Client: What chemical problem does this site pose for a binder?

Consultant: The target, a LuxR-family regulatory protein from Pseudomonadota, presents a mostly helical surface where tyrosine and leucine sit among arginines and lysines. A binder has to cover the oily parts while accommodating the positive charges beside them.

Client: Here is the target sequence: MIVNISDNAHSHEKRLTPALYRLLEACLEKKTTNTKVLAAHLCRSPATIRTEFQRVLAFMDAHCRYEALRAAEENGLIRRKRR

And here is the starting minibinder, 85 residues long: MTLFQRRAERLRKVAERLIRILDRIYDRLPEEKLDESDELKFLLEMYRNYFRNAENGDPDFTRIDLAFIRREVKEIKRKVKELAQ

This is the structural model for those sequences.
Amino acid sequence: MIVNISDNAHSHEKRLTPALYRLLEACLEKKTTNTKVLAAHLCRSPATIRTEFQRVLAFMDAHCRYEALRAAEENGLIRRKRR
Amino acid sequence: MTLFQRRAERLRKVAERLIRILDRIYDRLPEEKLDESDELKFLLEMYRNYFRNAENGDPDFTRIDLAFIRREVKEIKRKVKELAQ
Repeated sequence: MIVNISDNAHSHEKRLTPALYRLLEACLEKKTTNTKVLAAHLCRSPATIRTEFQRVLAFMDAHCRYEALRAAEENGLIRRKRR
Repeated sequence: MTLFQRRAERLRKVAERLIRILDRIYDRLPEEKLDESDELKFLLEMYRNYFRNAENGDPDFTRIDLAFIRREVKEIKRKVKELAQ
């Protein structure tokens, strides 16, 4: 019988944190995934932006930033604002 | 010119070519298909801005990003062609 529903923290990550959500929204607002542009917009260091993207990639099971952004949009986790 | 600089130059050239393709696709979007056109216009503008930022030396732009975007542009071309028919 199985009980390894993955018992552990590994499988708890089912939500974007507010910081990761803001990062993805900023990508849509600024129409880019460029680290320097987003760092300036969000008032964060480039290193922080890179770390947050790493977490976004892991959460979305994506291989690049645009793949993650598209996946989040397609899954309804973020939405473009109306013009 | 170093190997790194040569690779960056090739990526820039590919990005410039993709921008020109995106411009041609944008010019062919049918206005009467507003919902689909608005999504496609947004994606085209987003990729255009991304390539412009890559020309400014974005160290996080890689060949994996480029491969994904090429596939997306191909899909956009297919959708626009369907809308125009």

How are the mutants judged?

Consultant: Each is compared with the parent sequence, the best design up to that point. All structures and binding effects are computed predictions, not measurements. Residues belong to the binder unless I call them the target's.

Client: How does Y50G/D60G fare?

Consultant: It comes out far ahead in the prediction and becomes the parent sequence. Y50, in helix 2, rests against target Y66, which glycine only grazes. The loop residue D60 gives up a hydrogen bond to target T35 and salt bridges to target R50 and R65, while D65 gains contact with target Y66. Those losses hardly explain a gain. Removing the bulky Y50 may let the binder seat better, but neither change is tested alone.

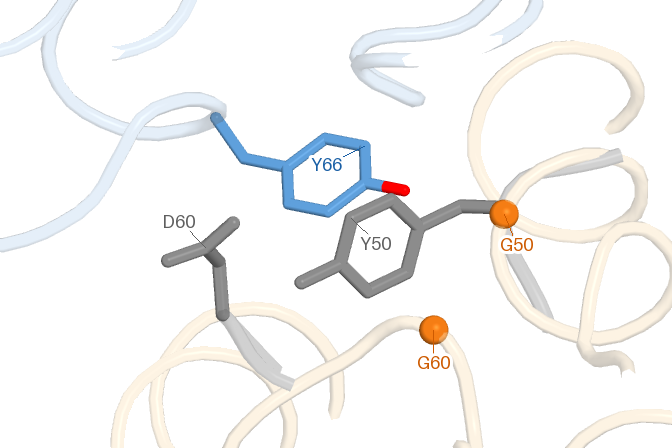
Y50G/D60G near target Y66, with the old binder laid onto the new pose, old side chains in gray, new in orange and target residues in blue. Each close-up shows one of several predicted models, with close polar atoms joined by dashes; the discussion ignores those that don't recur across predictions.

Client: What about F42R/M46Y?

Consultant: This mutant falls far behind in the prediction. In the parent's helix 2, F42 lies against target L28, K31 and R80, and M46 against target K31, Y66 and L69. The mutant has no reliable pose, so its contacts are unknown. Arginine may be repelled by its positive neighbours, or tyrosine may not fit where flexible methionine does.

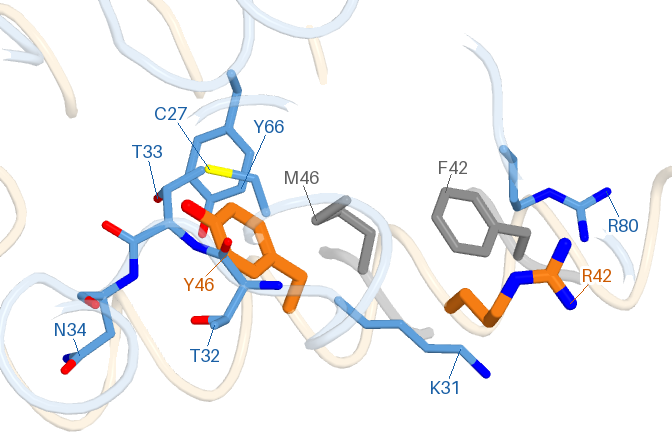
F42R/M46Y laid onto the parent's pose, with target residues including K31, Y66 and R80.

Client: And D35A/G50V?

Consultant: The prediction puts it far behind. In the parent, these helix 2 residues make only glancing contact, D35 with target R82 and G50 with target Y66, and the mutant cannot be placed with confidence. Since both tyrosine and valine at 50 appear in designs that trail glycine, space there may be tight, though D35A could contribute.

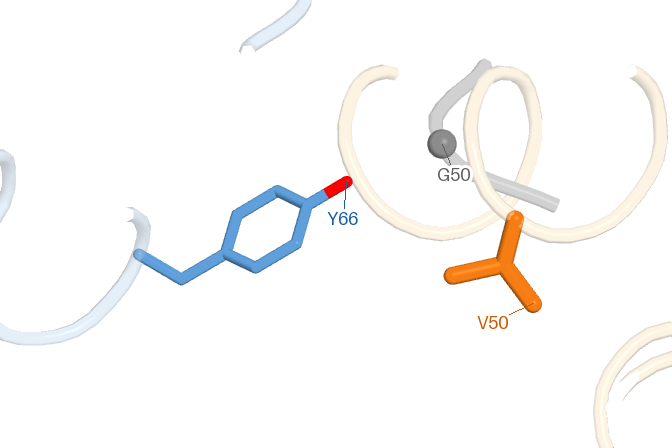
G50V beside target Y66, superimposed on the parent's pose.

Client: What happens with F42R/F68Y?

Consultant: It comes out far behind in the prediction, with no dependable pose. F68, in helix 3, normally nestles among target C64, Y66, E67 and R70, where an added hydroxyl might lack room or a partner. But F42R again puts positive charge where a ring meets target K31 and R80, so the tyrosine cannot be singled out.

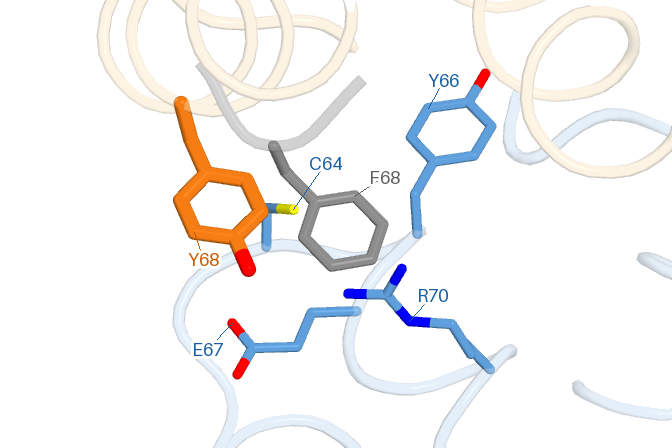
F68Y with target C64, Y66, E67 and R70.

Client: How does F42W/I64D compare?

Consultant: It moves far ahead in the prediction, and both changes are carried forward. W42 meets the same target L28, K31 and R80 as phenylalanine, using a larger ring. In helix 3, position 64 shifts its contact from target H63 to target C64. Elsewhere, Y47 gains a hydrogen bond to target R70, N53 gains one to target N34, and D65 settles against target C64. The broader ring may help, as may an extra negative charge facing a basic surface; their shares cannot be separated.

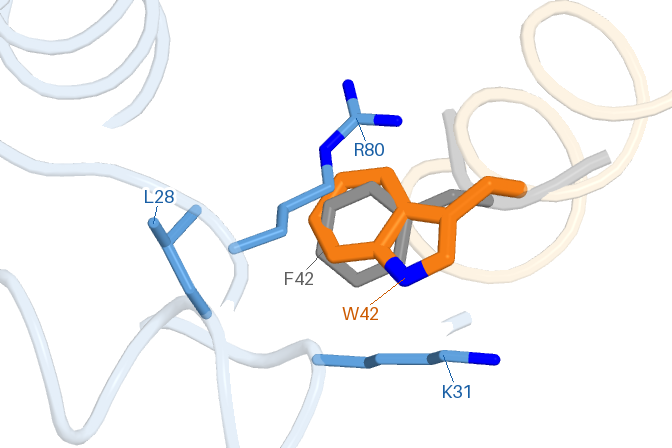
F42W with target L28, K31 and R80.

Client: What does Y47H/D64H do?

Consultant: It comes out behind in the prediction, so the parent sequence stays. H47, in helix 2, still leans on target Y66 but lacks tyrosine's hydrogen bond to target R70. H64 touches target H63 as well as target C64, yet gives up aspartate's charge. The lost bond or lost charge plausibly outweighs the added contacts.

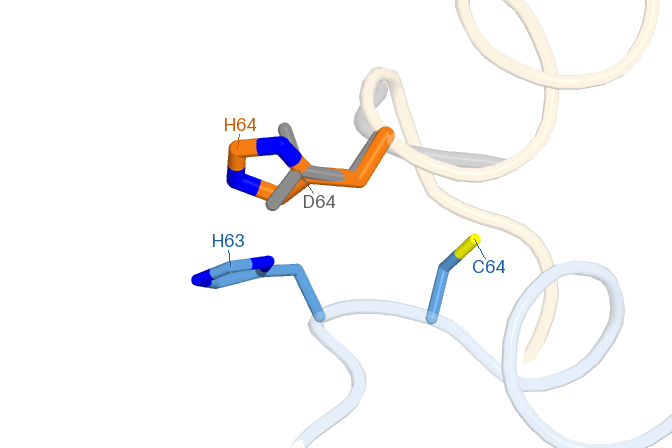
D64H beside target H63 and C64.

Client: And W42E/D65L?

Consultant: That one lands far behind in the prediction and adopts a different pose. Neither new side chain holds a steady contact. Position 42 leaves target L28, K31 and R80. In helix 3, the parent's D65 lies against target C64 and Y66 and hydrogen-bonds to the backbone of target R65 and Y66. Leucine's side chain cannot make those bonds, which may help explain the displacement.

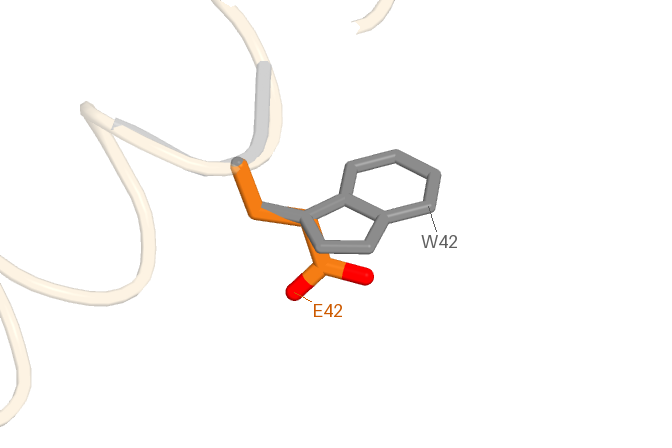
W42E, with the old binder laid onto the new pose and no target residue near enough to draw.

Client: Where does D58H/E72H stand?

Consultant: Far behind the parent sequence in the prediction. The loop residue D58 hydrogen-bonds to target N34, which histidine scarcely reaches. E72, in helix 3, forms a salt bridge with target R70, while H72 merely rests against it. L43 also loses its packing against that arginine, Y47 its bond to it, and N53 its bond to target T32. Mostly neutral histidine seems a poor substitute for at least one of these acids.

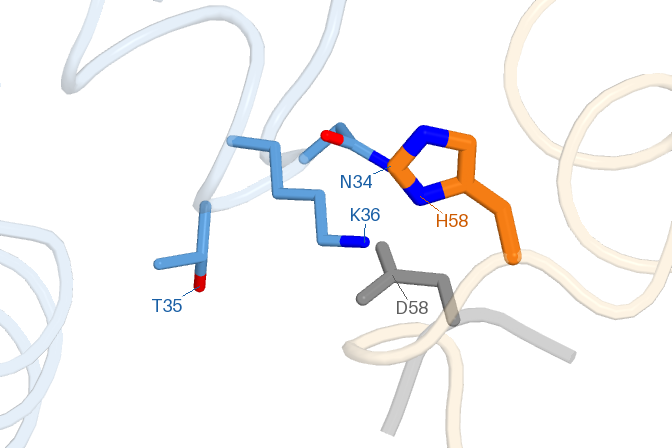
D58H with target N34, T35 and K36.

Client: How about M46W/D65Y?

Consultant: It drops far behind in the prediction, and no trustworthy pose emerges. Tryptophan may be too large for methionine's place among target K31, Y66 and L69. Tyrosine is also unlikely to reproduce the short aspartate's bonds to the target backbone. Either could be enough.

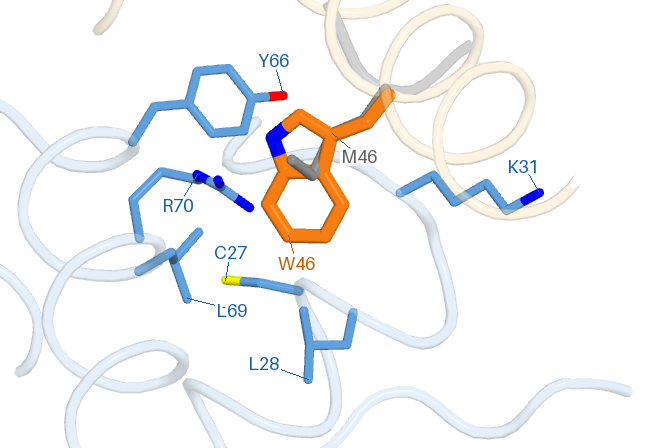
M46W among target residues including L28, K31, Y66 and L69.

Client: What comes of D65I/E72Q?

Consultant: The prediction leaves it far behind, without a convincing pose. Isoleucine lacks the oxygens that D65 offers to the backbone of target R65 and Y66, and glutamine lacks the charge that E72 pairs with target R70. Both acids are plausible anchors, although this mutant cannot tell them apart.

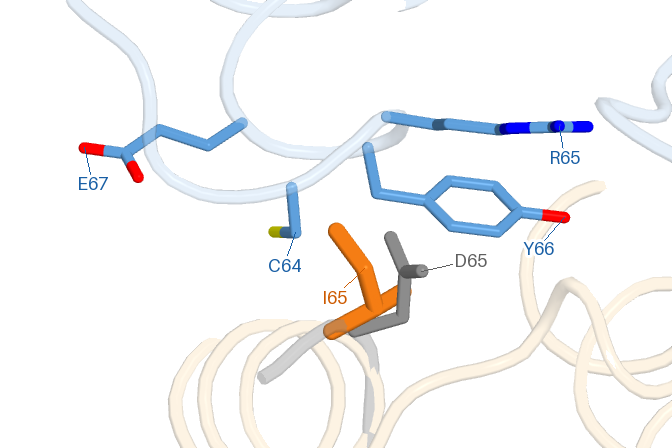
D65I laid onto the parent's pose, with target C64, R65, Y66 and E67.

Client: And W42G/L43I?

Consultant: It comes out about level in the prediction, and the parent sequence is kept. Glycine gives up the ring's packing and only brushes target R80. Next door, L43 rests on target R70, whereas isoleucine just skims target R70 and R80. The E39 salt bridge to target R80 goes too, as do the bonds from Y47 to target R70 and N53 to target N34. The contacts don't explain this tolerance, but a large ring at 42 appears dispensable.

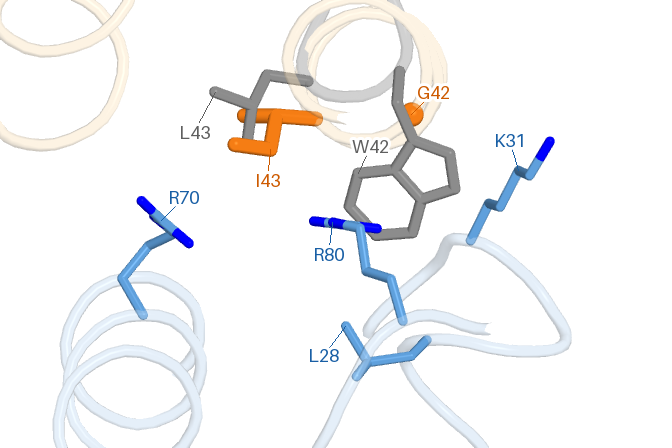
W42G/L43I with target L28, K31, R70 and R80.

Client: What is the outcome for E45W/I69D?

Consultant: This mutant trails far behind in the prediction and has no reliable placement. In the parent, E45 in helix 2 forms a salt bridge with target K31, and I69 in helix 3 sits against target Y66. Tryptophan removes the charge pairing, while aspartate puts a charge at a hydrophobic contact. Either could be costly.

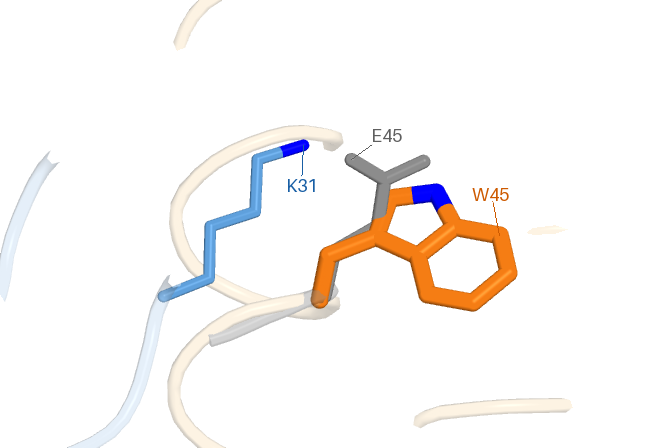
E45W near target K31, superimposed on the parent's pose.

Client: How does N53D/G60D do?

Consultant: It comes out ahead in the prediction and becomes the parent sequence. Where glycine hardly meets the target, D60 restores the starting design's hydrogen bond to target T35 and salt bridges to target R50 and R65. D53, in helix 2, keeps asparagine's bond to target N34 but loses the one to target T32, and D58 loses its bond to target N34. An acid facing two arginines is a plausible source of the gain. That suggests Y50G drives the advantage of Y50G/D60G, though neither pair isolates it.

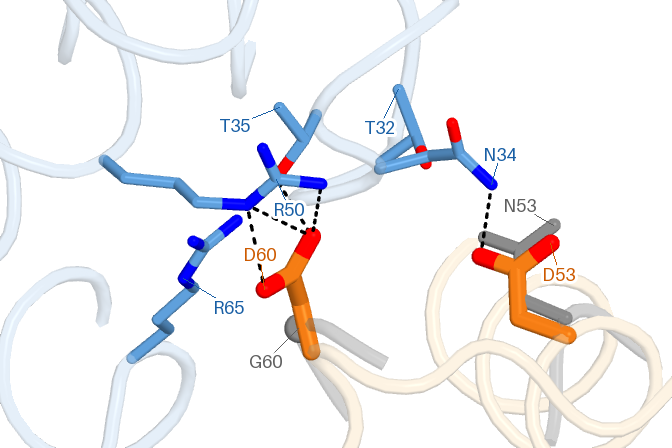
N53D/G60D with target T32, N34, T35, R50 and R65.

Client: What about E39F/L43I?

Consultant: The prediction has it roughly even, so neither change is kept. In helix 2, position 39 trades its salt bridge with target R80 for ring contacts with target R70 and R80, and I43 meets target R70 as leucine does. D35 gains a salt bridge to target R82, while Y47 loses its bond to target R70. Gains and losses may cancel.

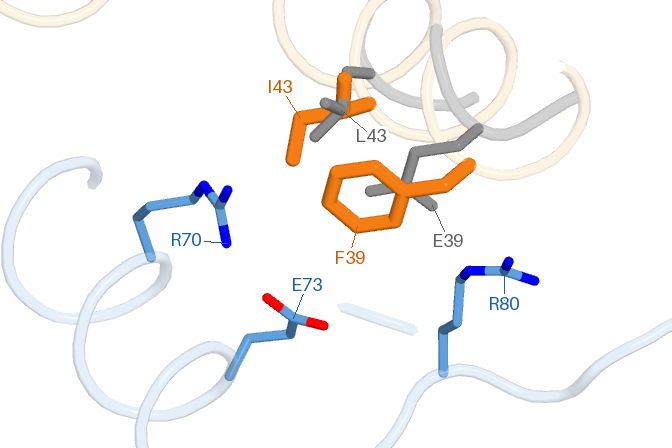
E39F/L43I with target R70, E73 and R80.

Client: And L43K/F61M?

Consultant: It is neither ahead nor behind to any clear degree in the prediction, and the parent sequence stands. K43 has no lasting contact in place of leucine's with target R70. In the loop, M61 lies against target Y66 as F61 does, so methionine may be an adequate hydrophobic stand-in.

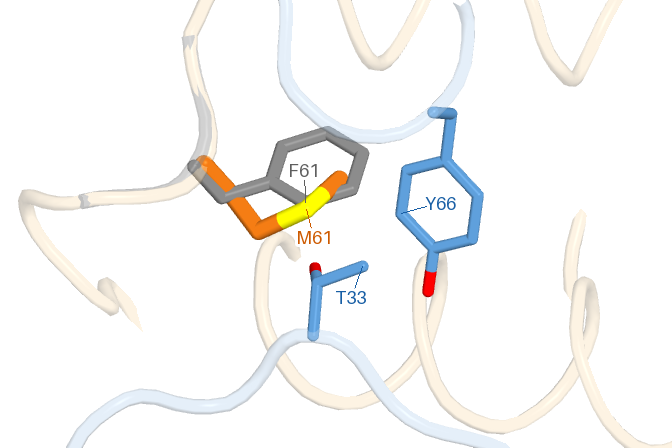
F61M beside target T33 and Y66.

Client: How does L43F/F61A turn out?

Consultant: About level in the prediction, and it is not carried forward. F43 reaches target R80 as well as target R70, while A61 loses the contact with target Y66. Y47 again loses its bond to target R70, and D58 regains its bond to target N34. The effects may offset each other, or both positions may simply matter little.

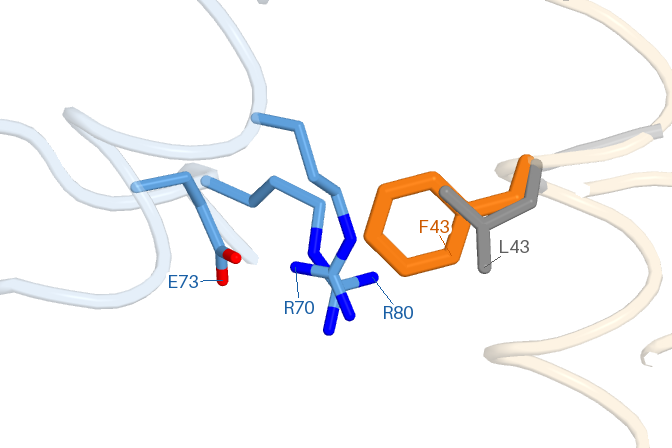
L43F with target R70, E73 and R80.

Client: Which design ranks highest overall?

Consultant: The one produced by N53D/G60D, with this sequence: MTLFQRRAERLRKVAERLIRILDRIYDRLPEEKLDESDELKWLLEMYRNGFRDAENGDPDFTRDDLAFIRREVKEIKRKVKELAQ

It differs from the start by F42W/Y50G/N53D/I64D, comes out far ahead of it in the prediction, and has a confidently modelled interface.

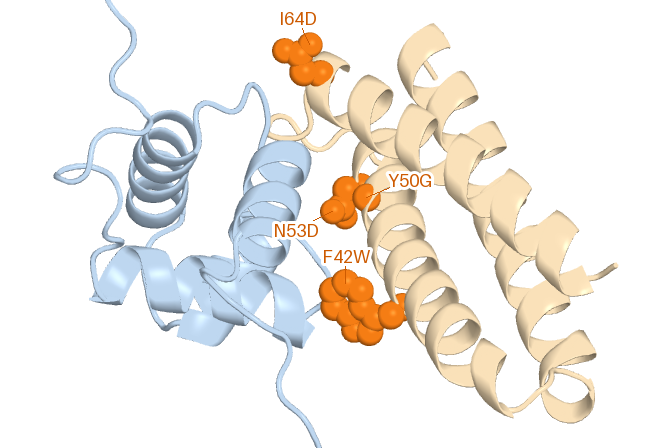
The whole final complex, with the target in pale blue, the binder in pale orange and side chains that differ from the start as orange spheres.

Client: So what does this target want from a binder?

Consultant: The predictions favor hydrophobic packing around target Y66, supplied by M46, Y47, F68 and I69, with glycine at 50 apparently leaving room. Around that centre they favor acids: D65 against the target backbone, E72 at target R70, E45 at target K31, D60 at target R50 and R65, and aspartates at 53 and 64. Because the changes come in pairs, these individual roles are inferences.

Positions 39, 43 and 61 look tolerant. Position 42 accommodates an aromatic ring or even glycine, but every mutant with a charge there falls far behind. The predictions also argue against large rings at 46, bulk at 50, a charge at 69, and replacing the acids at 65 and 72.